Designing a minibinder against a blue copper domain protein

The target was a blue (type 1) copper domain-containing protein from Actinomycetota, possibly just one domain of it.

Target sequence: MGSMKGDVMGKLASEADADRTIKVVMLDELAFDPAELEVAEGDVVIFEVVNEGKARHEFILGDENYQDMHEGDMADGGHGAEMDNGLSLGPGESGSLSWGFDEAGEVLYECHEPGHYEGGMVGAIDVG

Starting design: DIEKLEKELLNEELDENFKSVIEKNAGKSRQEIVFLLQEELKKYLEKFKKENGIEDESIIDLLSRRGLRRAFRLLIPHEARVRAQQ

Predicted complex (target, then binder):
Amino acid sequence: MGSMKGDVMGKLASEADADRTIKVVMLDELAFDPAELEVAEGDVVIFEVVNEGKARHEFILGDENYQDMHEGDMADGGHGAEMDNGLSLGPGESGSLSWGFDEAGEVLYECHEPGHYEGGMVGAIDVG
Amino acid sequence: DIEKLEKELLNEELDENFKSVIEKNAGKSRQEIVFLLQEELKKYLEKFKKENGIEDESIIDLLSRRGLRRAFRLLIPHEARVRAQQ
């Protein structure tokens, strides 16, 4: 009991239940393309994420408190080693994450490789 | 009271300062604009820290993270418009 509690604002879901597929590109300019998205509460989304850069990047889903907690926990042995709510991709790699949005509000996607969040690697999802 | 401090920090004045940085530097690289946003927030936070008597650096670190997220949320729509024009 010491860390501020975060909320990932959803759960893993089956691709068979997906309502939408959204492609997200991660870039060495420390950006997501797109950086803003809208989905509906109850949607199951397949995120197809591609790292087009030369650095490792993360695509981590969660509310502001979760993202702040993850940034603080990027030391060894933290929660980020198992990313049920995200992907960590090396240069040129692609990955897929099927996510069910079960709570209305704002869900962020951010990269917490050292310095990348501070460099602007932030995106937002409006779950309406 | 962190929530109160955050609301006082993230106000229309700070938003306008971020927007001014973005607009005045629109011809520069993303990295240059991001650096200037970081410096603008750092300056604003130094003043904010003094005005509110904040001594706890963990509070300042949290406020810094929240301020940067706000700055980047303002940068994103600007960049989307630039991409659409290309």

The starting design, an 86-residue helical minibinder, met the target mainly through its third and fourth helices. From helix 3, Arg30 and Gln38 hydrogen-bonded to the target's backbone, and Val34 rested against target Gly119. From helix 4, Arg65, Arg66 and Arg69 formed salt bridges in an acidic patch comprising target Glu64, Asp68 and Glu110, while Arg73 paired with target Glu106. Binder Leu68, Phe72 and Ile76 added nonpolar contacts.

All structures and outcomes here came from computational prediction, so real binding may differ. Each mutant was built on the best design so far, the incumbent, and compared with it.

1. Leu62→Met left predicted affinity essentially unchanged. In helix 4, the leucine had only grazed target Met4 and Asp68, and methionine grazed Asp68 alone. Exchanging similar nonpolar side chains at the rim apparently mattered little, and the starting design remained the incumbent.

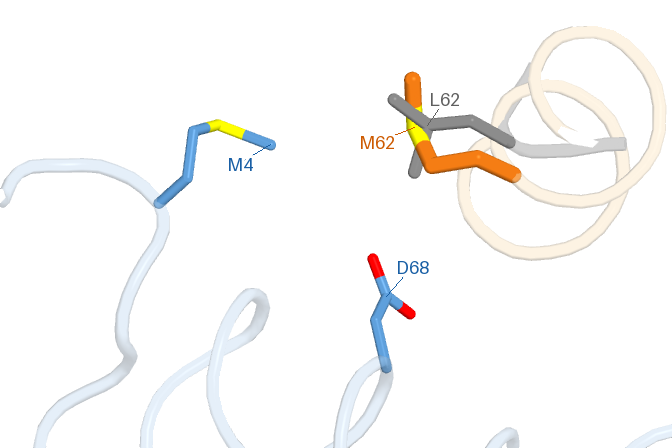
Leu62→Met beside target Met4 and Asp68, with the old side chain gray, the new one orange and target residues blue. These views use one predicted model apiece and draw its polar contacts as dashes; the description keeps to bonds found in a majority of the models.

2. Arg65→Leu had a positive predicted effect. Leucine gave up the salt bridge to target Asp68 but kept both the contact and the backbone hydrogen bond with Tyr117, and it settled against Asp68 and Glu71. Even acidic side chains have carbon stems, and covering these probably repaid the lost charge pair. This mutant became the incumbent.

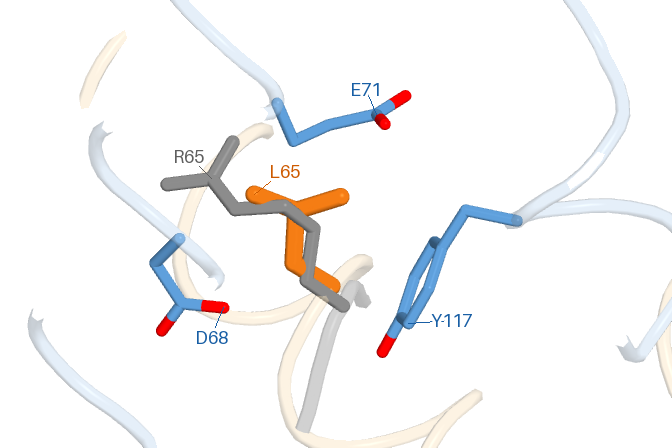
Arg65→Leu with target Asp68, Glu71 and Tyr117.

3. With Arg30→Phe, predicted binding was much weaker. The arginine had hydrogen-bonded to the backbone of target Leu30 and Gly120, which a phenyl ring cannot do. The mutant could not be placed reliably on the target and was dropped.

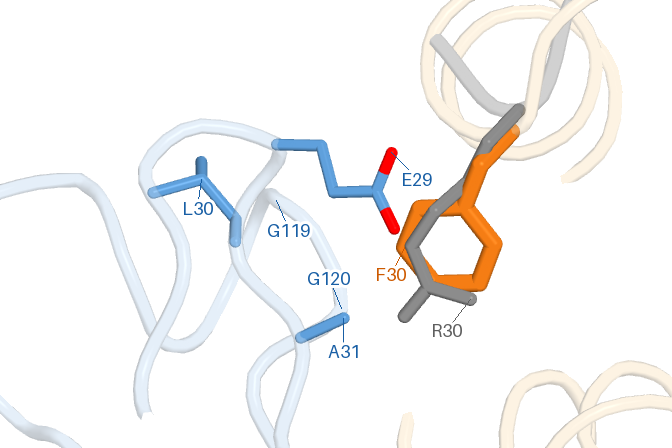
Arg30→Phe laid onto the incumbent's pose, with target Glu29, Leu30, Ala31, Gly119 and Gly120.

4. Arg30→Ile was also predicted to bind far worse and was discarded. Isoleucine likewise offers no side-chain donor to the target's backbone, and no dependable complex emerged. The same result from two nonpolar shapes suggested that arginine's reach and hydrogen bonding were what counted.

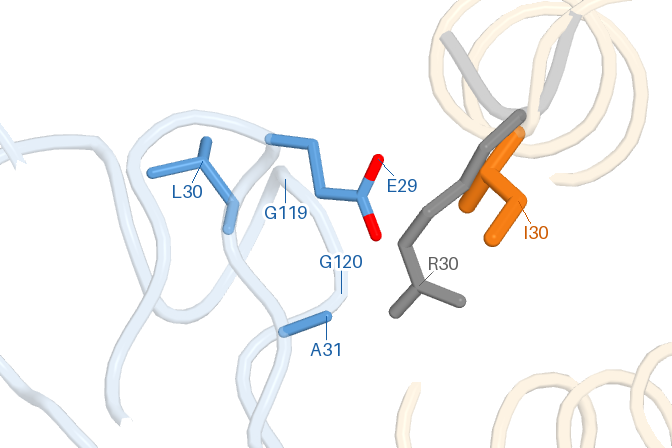
Arg30→Ile overlaid on the incumbent's pose, near target Glu29, Leu30, Ala31 and Gly120.

5. Arg66→Lys lowered predicted affinity sharply. Arginine had lain against target Glu64 and Asp68, formed salt bridges with both and hydrogen-bonded to Asn65; lysine kept only the Asp68 bridge. Binder Leu62 and Leu65 also lost contact with that aspartate. Charge alone seemed insufficient, presumably because arginine's broad guanidinium group can serve several partners at once. Arg66 stayed.

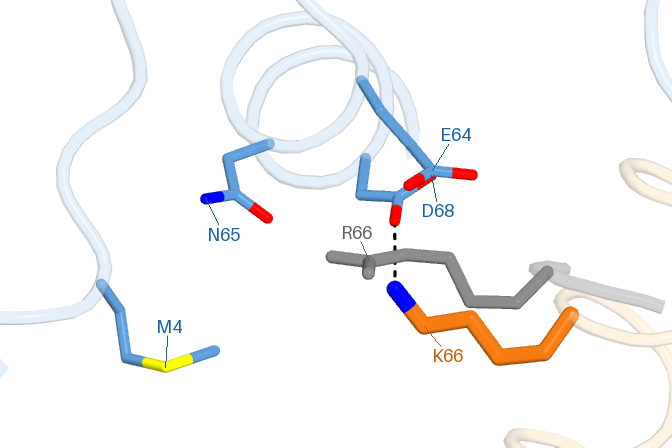
Arg66→Lys with target Met4, Glu64, Asn65 and Asp68.

6. For Ile2→Leu/Gln38→Met/Arg73→Trp, the predicted effect was strongly negative. Ile2, in helix 1, had made no consistent target contact, but the other mutations removed the side chains that bonded to the backbone of target Glu118 and paired with Glu106. The mutant's placement was uncertain, and no single mutation could be blamed. None was kept.

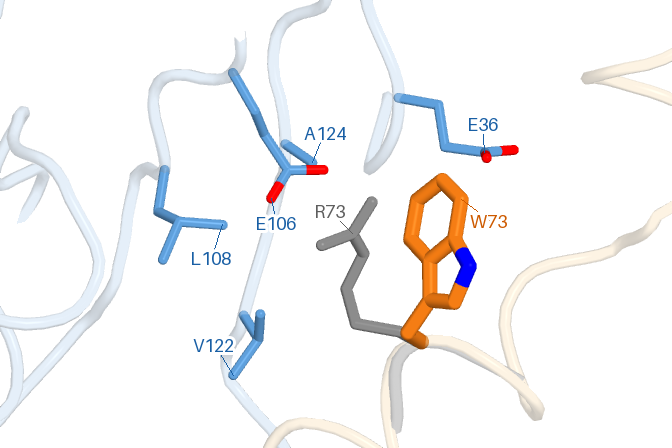
Arg73→Trp laid onto the incumbent's pose, with target Glu106, Leu108, Val122 and Ala124.

7. Arg73→Phe was predicted to bind better. The salt bridge to target Glu106 gave way to a ring lying across Leu108, Val122, Gly123 and Ala124, and binder Phe72 now reached Val122 too. Burying this largely nonpolar strand surface was probably worth more than the ion pair. The mutant took over as incumbent.

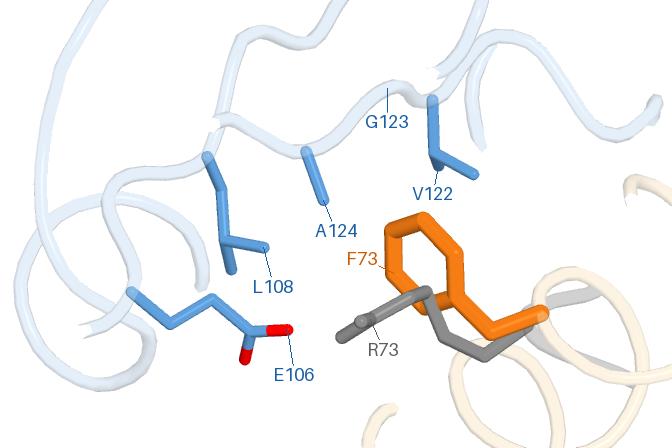
Arg73→Phe with target Glu106, Leu108, Val122, Gly123 and Ala124.

8. Predicted affinity was far lower with Gln31→Ile, which was rejected. This helix 3 glutamine had only brushed target Glu29, yet the mutant had no trustworthy binding position. So light a contact did not explain so large a loss.

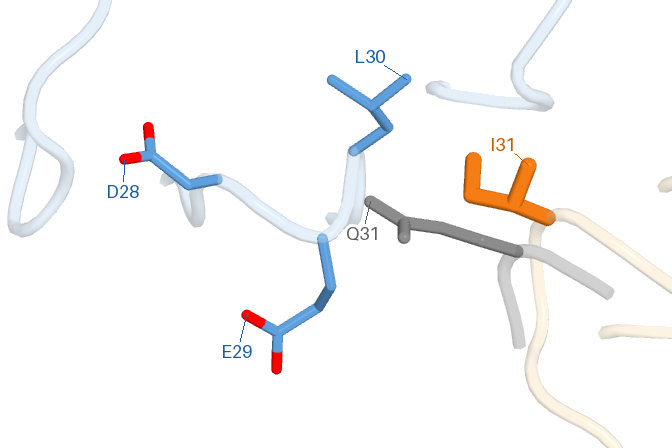
Gln31→Ile near target Asp28, Glu29 and Leu30.

9. Ile76→Gly made predicted binding much weaker. Isoleucine had covered target Ala35, Glu36 and Val122, whereas glycine has no side chain and tends to destabilize helices. Either could explain why the complex was no longer modelled with confidence. Ile76 was retained.

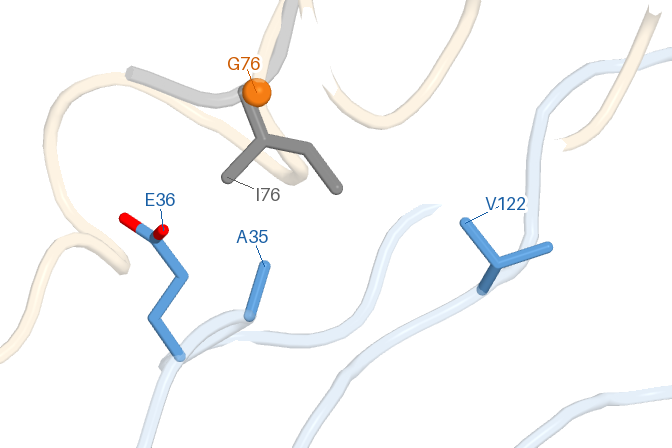
Ile76→Gly overlaid on the incumbent's pose, with target Ala35, Glu36 and Val122.

10. Ile76→Met had a negative predicted effect, though a milder one. Methionine kept target Glu36 and Val122 and reached Gly123, but lost Ala35. Binder Phe72 slipped off Val122, and Phe73 traded Gly123 for Glu106. Compact, branched isoleucine seemed to fit among its neighbors better than a flexible chain, so the incumbent stood.

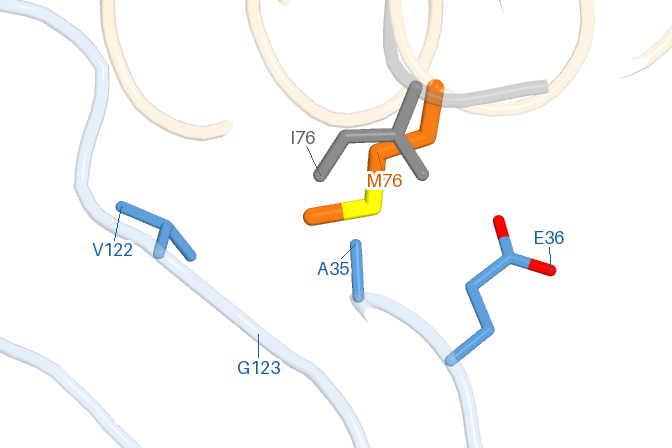
Ile76→Met with target Ala35, Glu36, Val122 and Gly123.

11. The Phe72→Asn mutant was predicted to bind much worse and was set aside. The ring had spanned target Glu118, Gly120 and Val122; asparagine touched only Gly120. A small polar group probably left uncovered a surface that suited a broad hydrophobic one.

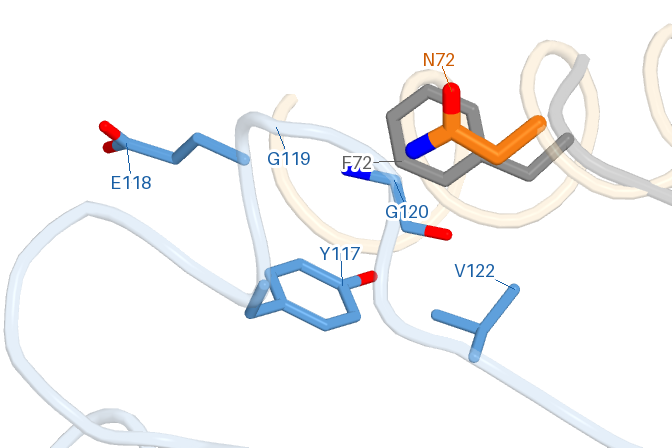
Phe72→Asn with target Tyr117, Glu118, Gly120 and Val122.

12. With Leu65→Ile, predicted affinity was much lower. Isoleucine preserved the interactions with target Tyr117 but missed Asp68 and Glu71, and binder Arg66 lost its salt bridge to target Glu64. Unlike leucine or the original arginine, isoleucine branches next to the backbone, which may have kept it from reaching Asp68. Leu65 remained.

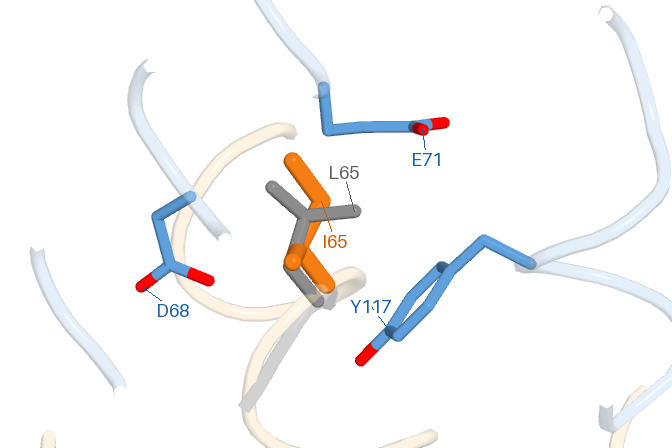
Leu65→Ile with target Asp68, Glu71 and Tyr117.

13. Gln38→Asn/Leu62→Phe/Pro77→Lys gave much stronger predicted binding. Asn38 preserved the hydrogen bond to the backbone of target Glu118. Phe62 rested against target Met4, where leucine had contacted Asp68, and Lys77 formed a salt bridge with target Glu36, which proline had scarcely reached. Binder Arg69 gained a hydrogen bond to target Tyr117, although Arg30 lost its bonds to target Glu29 and Leu30. Ring–methionine contact and the new charge pair were both plausible gains, but credit could not be divided. All three mutations passed into the new incumbent.

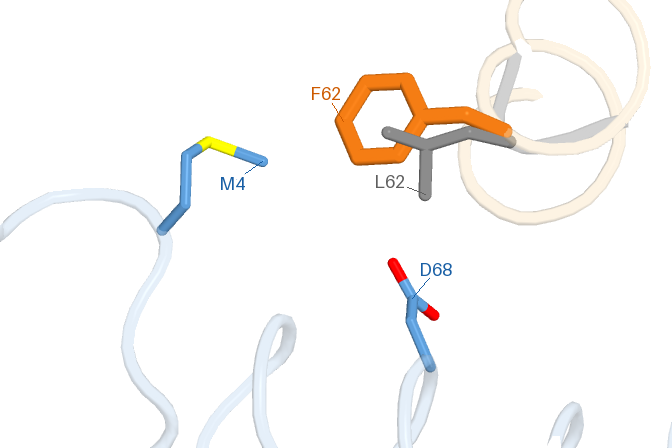
Leu62→Phe with target Met4 and Asp68.

14. Arg30→Phe, tried on this new background, had a strongly negative predicted effect. Arginine had still touched target Ala31 and bonded to the backbone of Gly120; phenylalanine found no lasting partner. The binder shifted, and its Phe62, Leu65 and Arg69 each lost an interaction. Arg30 appeared to hold the whole binder in register and was kept.

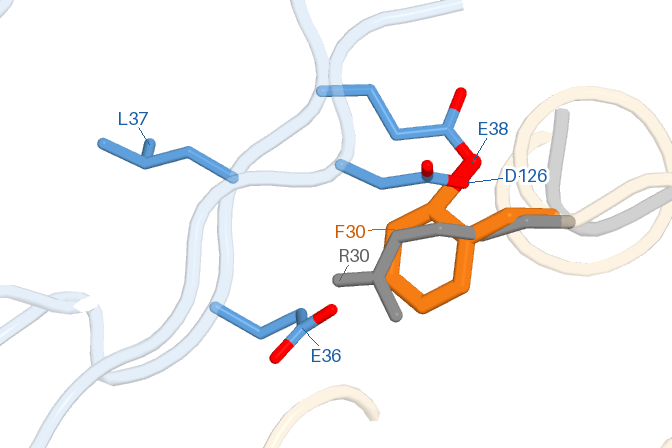
Arg30→Phe with the old binder laid onto the new pose, near target Glu36, Leu37, Glu38 and Asp126.

15. Gln31→Tyr/Arg66→Gln/Phe72→Leu was predicted to bind far worse and was not adopted. Gln31 had merely skimmed target Asp28 and Glu29, but the other mutations removed the charge facing Glu64 and Asp68 and the ring over Glu118, Gly120 and Val122. No reliable placement resulted. All three positions had proved sensitive individually, so any of them could have contributed.

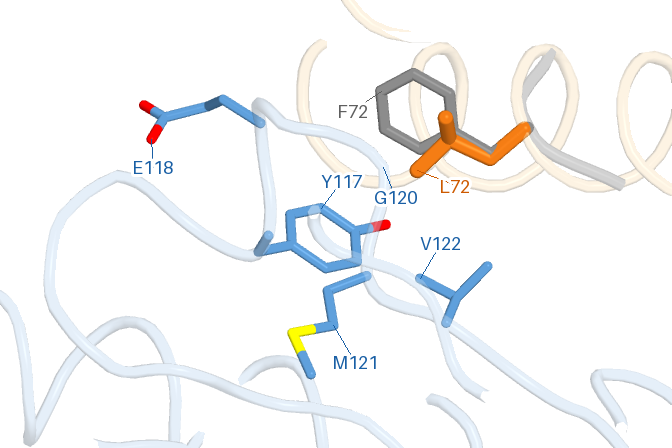
Phe72→Leu laid onto the incumbent's pose, with target Tyr117, Glu118, Gly120 and Val122.

16. Predicted binding was much weaker after Leu68→Phe. The ring kept leucine's contacts with target Tyr117 and Glu118 and extended to Gly120. However, binder Arg30 lost its hold on target Ala31 and Gly120, and Arg69 lost a hydrogen bond to Tyr117. The extra bulk seemingly crowded out more valuable interactions, and Leu68 stayed.

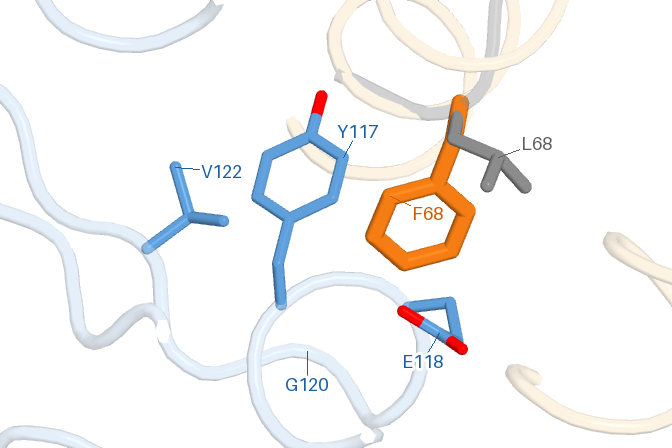
Leu68→Phe with target Tyr117, Glu118, Gly120 and Val122.

17. Glu3→Asn/Leu68→Tyr/Ile76→Tyr had far lower predicted affinity. Glu3 had lain only loosely beside target Ser3 and Met4, while the tyrosines replaced aliphatic contacts with Tyr117 and Glu118 and with Ala35, Glu36 and Val122. The complex could not be modelled confidently. Crowding was plausible, though the cause was not isolated, and the incumbent was unchanged.

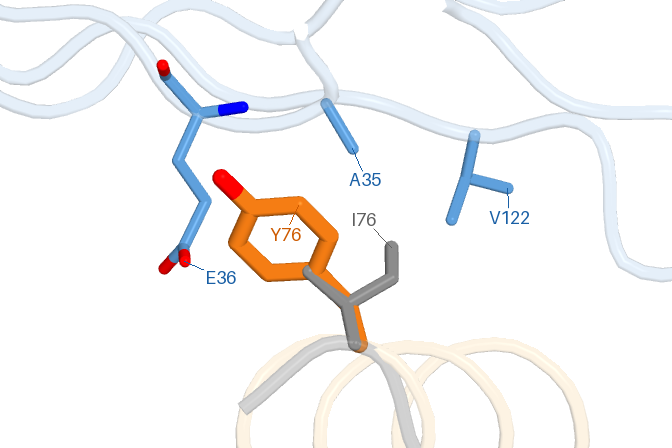
Ile76→Tyr overlaid on the incumbent's pose, with target Ala35, Glu36 and Val122.

The best design overall was mutant 13, carrying Gln38→Asn/Leu62→Phe/Arg65→Leu/Arg73→Phe/Pro77→Lys. It was predicted to bind far better than the starting design, with a confidently modelled interface.

Final design: DIEKLEKELLNEELDENFKSVIEKNAGKSRQEIVFLLNEELKKYLEKFKKENGIEDESIIDFLSLRGLRRAFFLLIKHEARVRAQQ

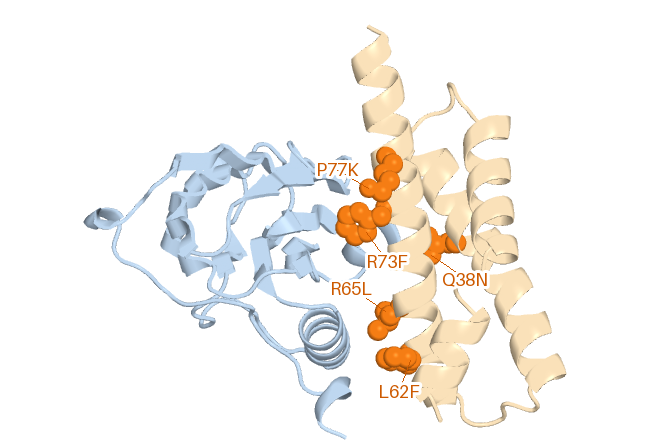
The final complex, with the target pale blue, the binder pale orange and side chains that differ from the start as orange spheres.

For this target, the predictions favored a hydrophobic face on helix 4, held by specific polar contacts. Binder Phe72, Phe73 and Ile76 covered the surface around target Val122, while Leu65 and Leu68 lay against target Tyr117. Arginine was preferred at binder position 30, for the target's backbone at Gly120, and at position 66, for its acidic Glu64 and Asp68. Binder Arg69 and Val34 also contributed contacts but were never varied. Asn38, Phe62 and Lys77, facing target Glu118, Met4 and Glu36 respectively, were favored as a set.

The predictions disfavored nonpolar replacements for binder Arg30, isoleucine at 31 or 65, lysine at 66, an aromatic ring at 68, a small polar residue at 72, and glycine or methionine at 76. Although the target was acidic, they did not reward positive charge everywhere: at binder positions 65 and 73, a well-fitted nonpolar side chain was predicted to bind better than a salt-bridging arginine.